The target is an archaeal metallochaperone.

Target sequence: MEERKVKLRIYGMTCDDCVRTVSRGLKNQEGVRDVKVSLKDGIGEVEFDPTKVSPEGLLKNKVFEKPSHYKATLMEQ

Starting nanobody, numbered sequentially along the chain: QLQLVESGGGLVQAGGSMRLSCAASRNIEFFTVGWHRQAPGKQRELVAKIHFDDTDYADSVKGRFTISRDNTKNTVYLQMNSLKVEDTAVYYCAAHDHITGREYWGQGTQVTVSS

Backbone model:
Amino acid sequence: MEERKVKLRIYGMTCDDCVRTVSRGLKNQEGVRDVKVSLKDGIGEVEFDPTKVSPEGLLKNKVFEKPSHYKATLMEQ
Amino acid sequence: QLQLVESGGGLVQAGGSMRLSCAASRNIEFFTVGWHRQAPGKQRELVAKIHFDDTDYADSVKGRFTISRDNTKNTVYLQMNSLKVEDTAVYYCAAHDHITGREYWGQGTQVTVSS
């Protein structure tokens, strides 16, 4: 089982419900194993199977899709 | 759009039980869904809310009311036990979509608790 981890910069989260919403949206995506979201830092750490989803594919999650007010970008490591 | 339809209200004796239902016209898995109530001449107040598995209750109903959801039916329930005359109010279902920021309300259902 292949696994990779990336960090996302996540904009638009202002409360714990926002964190839960983004976390669940990412966790529901095929290939995603684990999600840890920090409201304070605006960062999501996503562990995933790179044979099923790419980092760019994480950004296309419907939680970031219009008309959502959440947006994400890939962070350089 | 989202439609919310409440049902289950009516007249009940003090000490009795009643279950309210809030049926949504589409999937509400990601929404915070809550029950609010408003008695005549009073401000509307949150009674209970649920978001995924996280629940929260007003102190006045804690231990007596239970909110739950069945996502396969797009329905949220409020089980009200040990009802008191002071629980008499119009009960409204509300849903907040955290993705879009939109909020939706039902028309309300009357609950009357007689002594």

All structures and binding effects here are model predictions, so experiments might show something different.

## Trial 1

What happens when the binder takes H96L and I99G, both in CDR3?

Result: The pair is predicted to be severely damaging. His96 has no steady target contact, but Ile99 rests against the target's Thr21, Val63 and Ser68 and forms backbone hydrogen bonds with its His69. The variant cannot be placed reliably on the target. Losing that hydrophobic side chain is a plausible cause, though H96L may contribute.

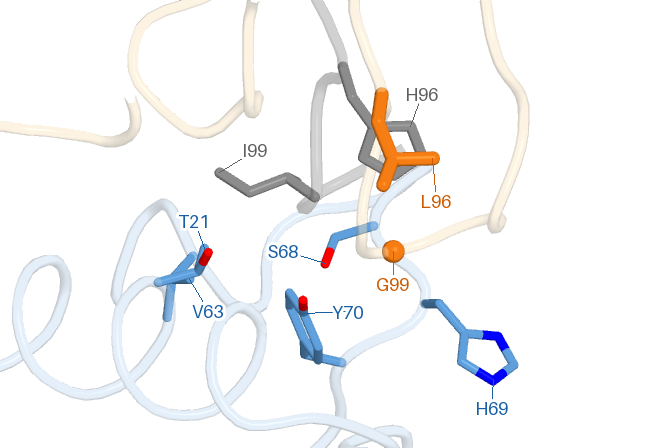
H96L and I99G near target Thr21, Val63 and Ser68, with old side chains gray, new ones orange and target residues blue. Throughout, dashed lines are the polar contacts of just the one model drawn; the discussion ignores those that don't recur across predictions.

## Trial 2

How does the binder fare with T32V in CDR1 and F52V in CDR2?

Result: Predicted affinity decreases sharply. Thr32 hydrogen-bonds to target Asp17, while Phe52 covers target Arg20, Thr21 and Arg24. Valine offers neither a hydroxyl nor a broad ring, and either loss could explain why no convincing complex emerges.

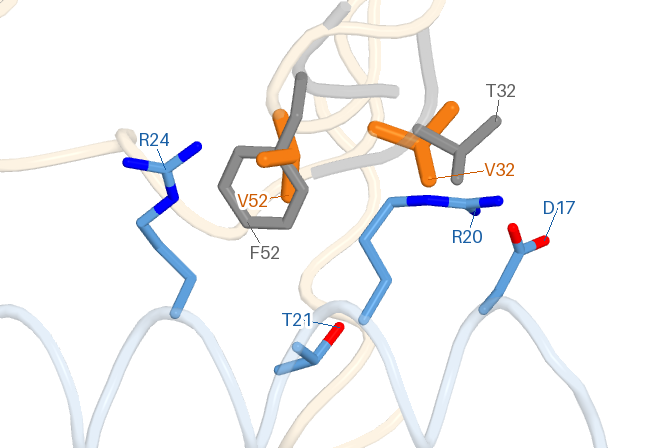
T32V and F52V beside target Asp17, Arg20, Thr21 and Arg24.

## Trial 3

What does D54Y, an aromatic ring in place of a CDR2 acid, do?

Result: The variant is expected to be a stronger binder and becomes the running best. Asp54 forms a salt bridge with target Arg20, and Tyr54 keeps the contact without the charge pairing. A neutral side chain may cost less to pull out of water.

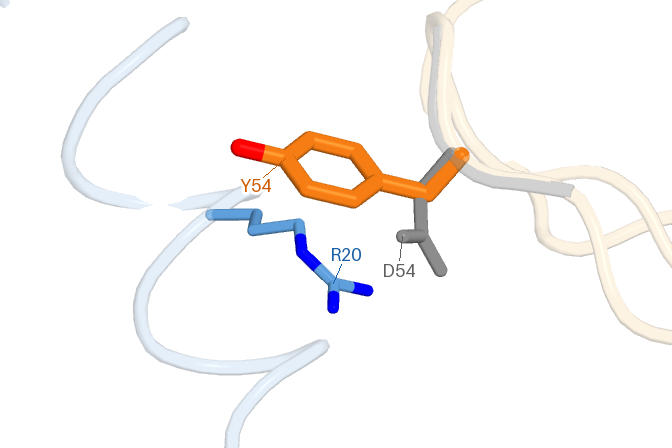
D54Y next to target Arg20.

## Trial 4

Does adding a hydroxyl in CDR1 through F30Y matter?

Result: The replacement is predicted to be tolerated, with no clear gain, so Phe30 stays. Phe30 lies against target Thr21, Arg24 and Gly25. Tyr30 trades the Thr21 contact for target Lys62 and a hydrogen bond to target Asn28, while binder Ile99 picks up Thr21. These shifts appear to cancel out.

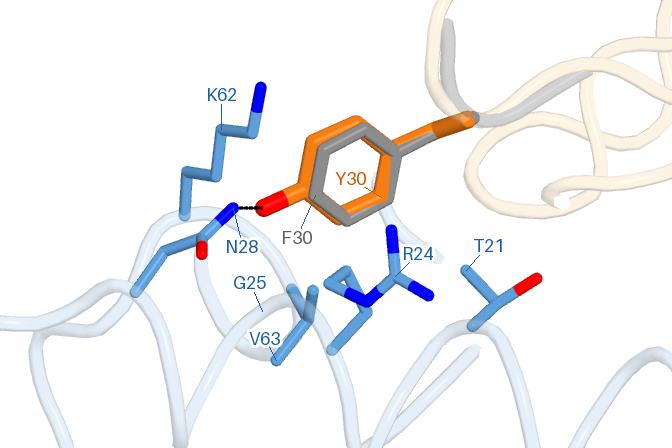
F30Y among target Thr21, Arg24, Gly25, Asn28 and Lys62.

## Trial 5

What follows from pairing V33N in CDR1 with I99G in CDR3?

Result: A much weaker binder is expected. Val33 makes no lasting target contact, whereas Ile99 meets target Ser68 and the His69 backbone. The variant has no dependable binding position. This again casts suspicion on Gly99, although a polar residue at binder position 33 could also disturb the fold.

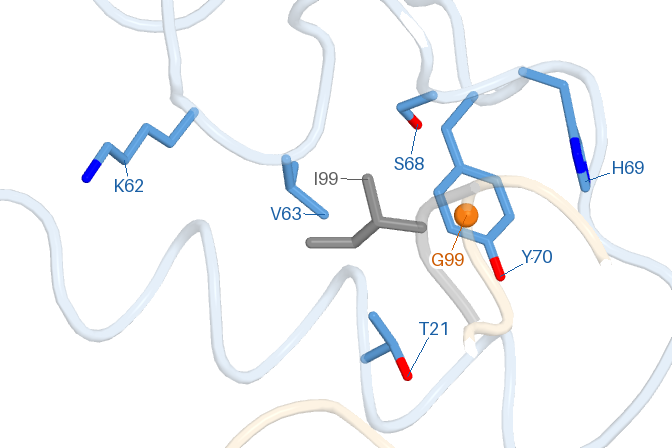
I99G near target Thr21, Val63, Ser68 and His69.

## Trial 6

How does the larger ring of Y54W suit CDR2?

Result: Predicted affinity decreases, and Tyr54 is kept. Both rings lean on target Arg20, so the contacts do not explain the difference. Tryptophan may simply be too bulky to sit as well.

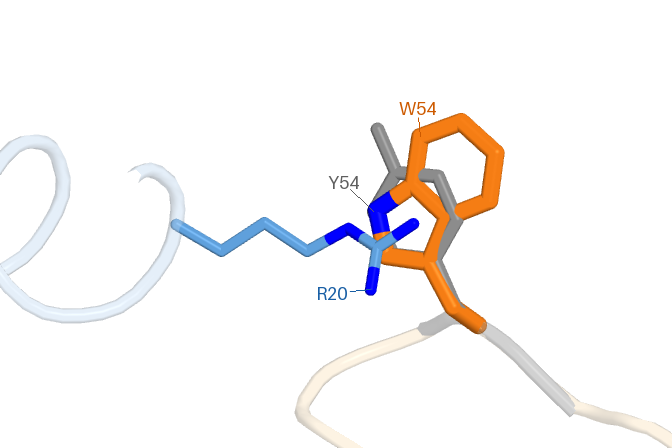
Y54W alongside target Arg20.

## Trial 7

What if F52T puts a small polar residue in CDR2?

Result: This is predicted to be highly damaging. Phe52 spans Arg20, Thr21 and Arg24 on the target's helix, and with threonine the binder finds no reliable placement. Because the replacement comes alone, it suggests that the ring is an anchor, probably covering the nonpolar stems of those arginines.

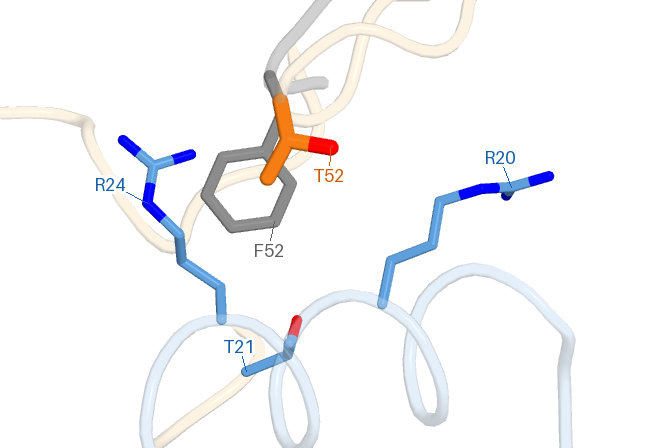
F52T facing target Arg20, Thr21 and Arg24.

## Trial 8

How does CDR3 respond to I99F?

Result: Predicted affinity increases, and Phe99 is carried forward. In the preceding running best, Ile99 touches target Ser68 and bonds to the His69 backbone. Phe99 keeps both and also reaches target Thr21, Lys62 and Val63. Filling this patch more fully seems to outweigh two losses: binder Phe30's contact with Thr21 and binder His98's hydrogen bond to target Asp17.

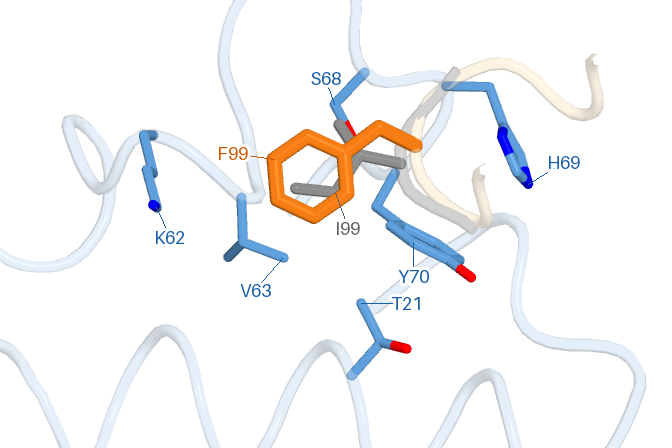
I99F amid target Thr21, Lys62, Val63, Ser68 and His69.

## Trial 9

What comes of making H96Y and G101Q together in CDR3?

Result: The pair is predicted to be advantageous, and both join the running best. Neither histidine nor tyrosine at position 96 steadily touches the target. Gln101 gains a contact with target His69 that glycine lacks, while binder His98 loses a backbone hydrogen bond to target Tyr70. The new contact may account for the gain, but Tyr96 could also help by shaping the loop.

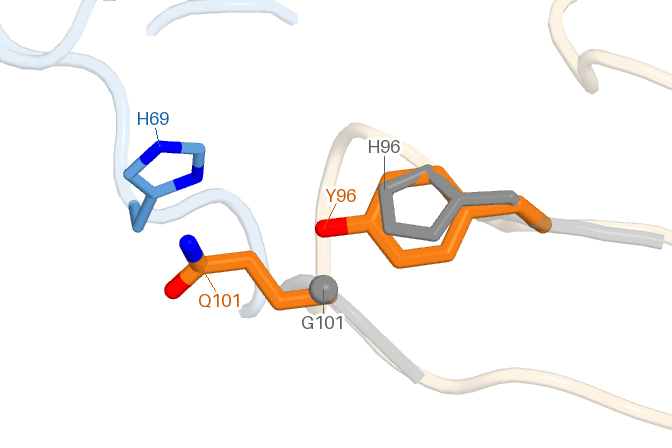
H96Y and G101Q with target His69.

## Trial 10

Where do Y96W and F99I, both in CDR3, take the design?

Result: It is expected to be a weaker binder, so neither is kept. Trp96, like Tyr96, has no steady target partner, and Ile99 lacks Phe99's contact with target Lys62. Binder His98 moves its backbone hydrogen bond from target His69 to Tyr70, and binder Thr100 leaves target Pro67. This fits a preference for Phe99, although the effect of Trp96 cannot be separated.

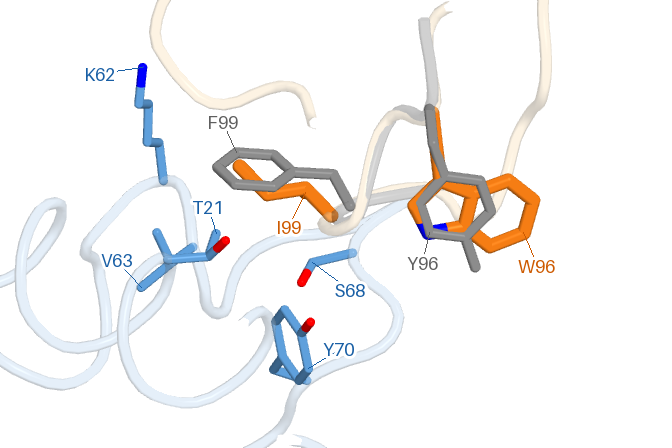
Y96W and F99I with target Thr21, Lys62, Val63 and Ser68.

## Trial 11

What is the effect of Y54R in CDR2 combined with Q101G in CDR3?

Result: There is a large decrease in predicted affinity. Arg54 still touches target Arg20 but brings two positive charges together. Gly101 gives up the contact with target His69. Binder Thr32 also loses its hydrogen bond to target Asp17, though binder His98 regains one to target Tyr70. Repulsion and lost contacts may both contribute.

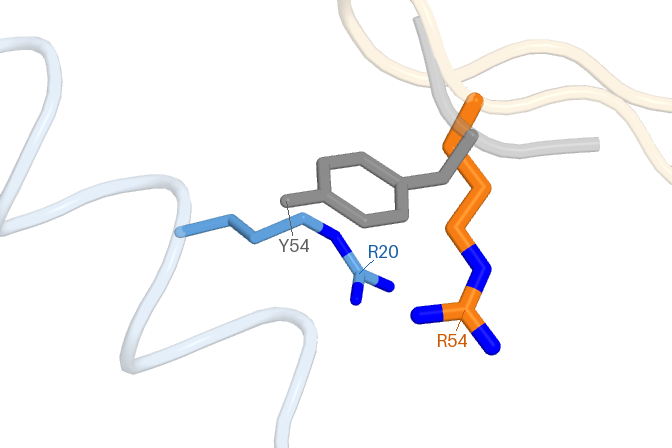
Y54R beside target Arg20.

## Trial 12

What does exchanging a CDR2 ring for an amide, H51Q, bring?

Result: A stronger binder is expected, and Gln51 enters the running best. Like His51, it sits against target Asp17 and Arg20 and hydrogen-bonds to target Thr21. It adds a hydrogen bond to the Asp17 backbone, suggesting that the flexible amide is better able to reach both partners.

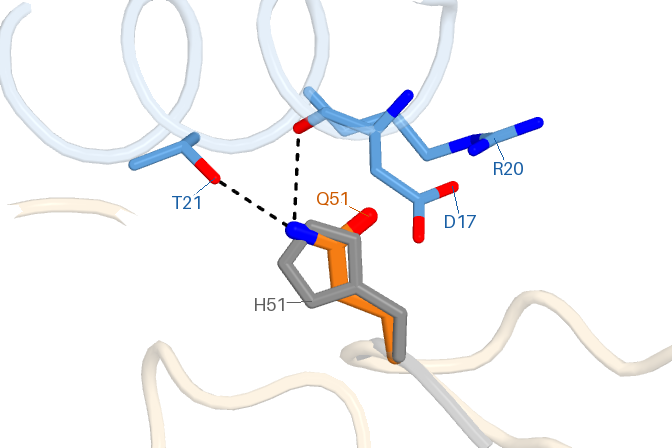
H51Q near target Asp17, Arg20 and Thr21.

## Trial 13

How does E29L, which removes a charge from CDR1, turn out?

Result: The replacement is predicted to be damaging. Glu29 only grazes target Arg24 in the running best, and Leu29 has no persistent contact. So faint a contact explains little, but the acid may provide longer-range attraction to the arginine.

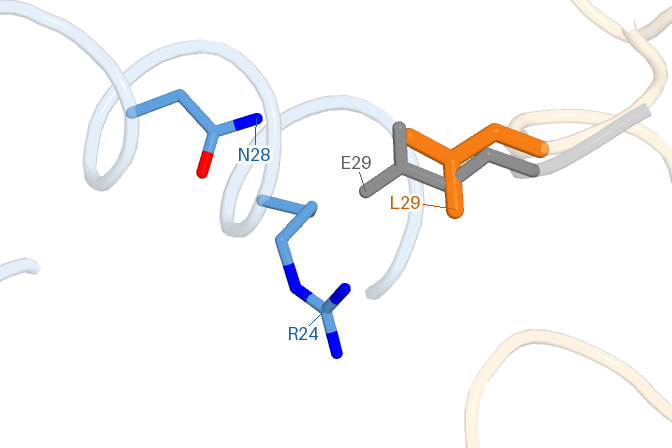
E29L with target Arg24 and Asn28.

## Trial 14

What happens when F30R places arginine in CDR1?

Result: Predicted affinity decreases steeply. Phe30 lies over target Arg24 and Gly25, where glycine leaves room for a flat ring. The variant yields no trustworthy complex, possibly because it removes that ring and puts a positive charge near Arg24.

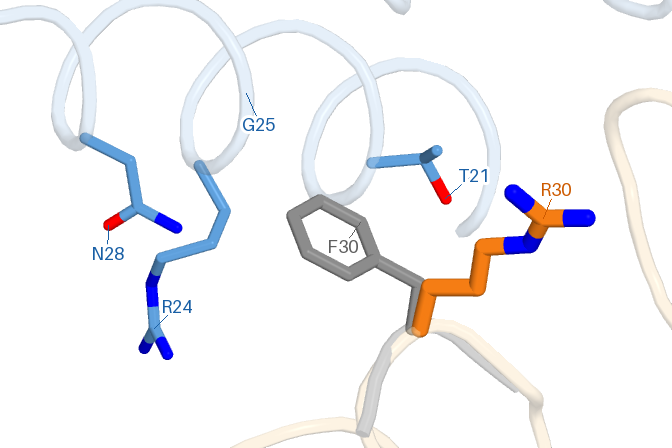
F30R laid onto the earlier design's pose, with target Thr21, Arg24, Gly25 and Asn28.

## Trial 15

How does an acid fare in CDR2 with Q51D?

Result: The variant is expected to be a far weaker binder. Gln51 bridges the target's Asp17 backbone and Thr21, whereas the Asp51 variant cannot be positioned with confidence. Aspartate is probably too short for that bridge and may be repelled by Asp17.

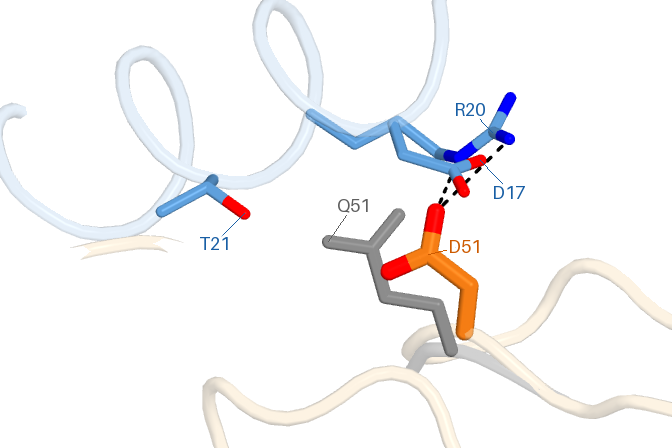
Q51D beside target Asp17, Arg20 and Thr21.

## Trial 16

What about a positive charge at the same site, Q51R?

Result: This is predicted to be severely damaging, so Gln51 remains. No reliable bound arrangement appears. Although arginine might pair with target Asp17, it likely crowds the space where glutamine hydrogen-bonds and sits unfavorably near target Arg20.

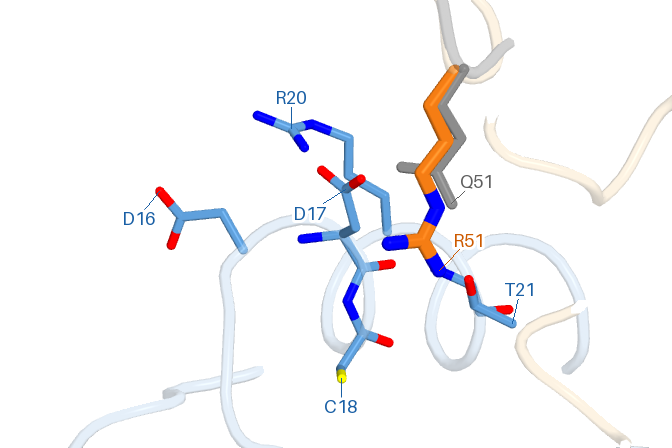
Q51R laid onto the earlier design's pose, with target Asp16, Asp17, Arg20 and Thr21.

## Trial 17

What changes when Y54Q swaps a CDR2 tyrosine for glutamine?

Result: Predicted affinity is essentially unchanged, and the running best keeps Tyr54. Gln54 rests against target Arg20 as tyrosine does. The earlier gain at this position therefore seems to depend more on a neutral side chain of suitable size than on an aromatic ring.

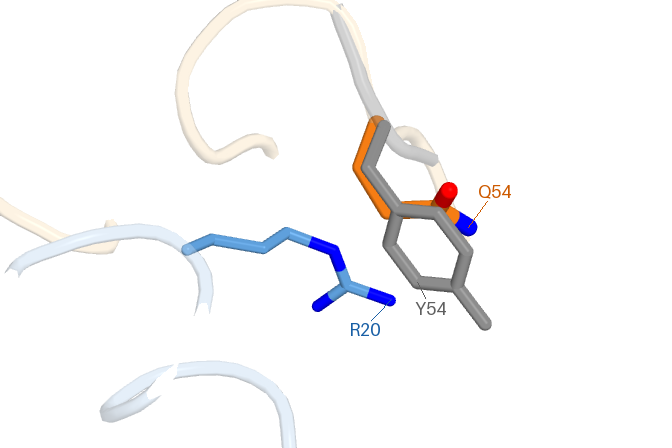
Y54Q next to target Arg20.

## What the target favors

The overall best design carries H51Q, D54Y, H96Y, I99F and G101Q. Its interface is confidently modelled, and it is expected to be a much stronger binder than the starting nanobody.

Final sequence: QLQLVESGGGLVQAGGSMRLSCAASRNIEFFTVGWHRQAPGKQRELVAKIQFDYTDYADSVKGRFTISRDNTKNTVYLQMNSLKVEDTAVYYCAAYDHFTQREYWGQGTQVTVSS

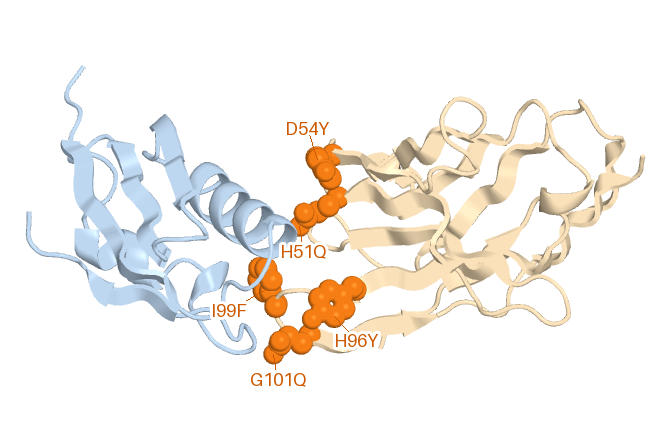
The whole final complex, with the target pale blue, the binder pale orange and side chains that differ from the start as orange spheres.

The predictions favor aromatic rings against the target's helices: binder Phe52 across target Arg20, Thr21 and Arg24, phenylalanine or tyrosine at binder position 30 over target Arg24 and Gly25, and binder Phe99 reaching target Thr21, Lys62 and Val63. Binder residues His98 to Gln101 also hold the target's Pro67 to Tyr70 loop, partly through backbone hydrogen bonds. Tyr96 and Gln101 are supported only as a pair.

Near target Asp17 and Arg20, the predictions favor neutral polar binder residues: Gln51 and probably Thr32 for hydrogen bonding, and tyrosine or glutamine at position 54. At the edge, binder Glu29 is preferred over leucine.

They argue against small side chains at binder position 52, either charge at 51, arginine at 30, and aspartate or tryptophan at 54. Gly99 and Arg54 also look best avoided, though each is tested only alongside another replacement.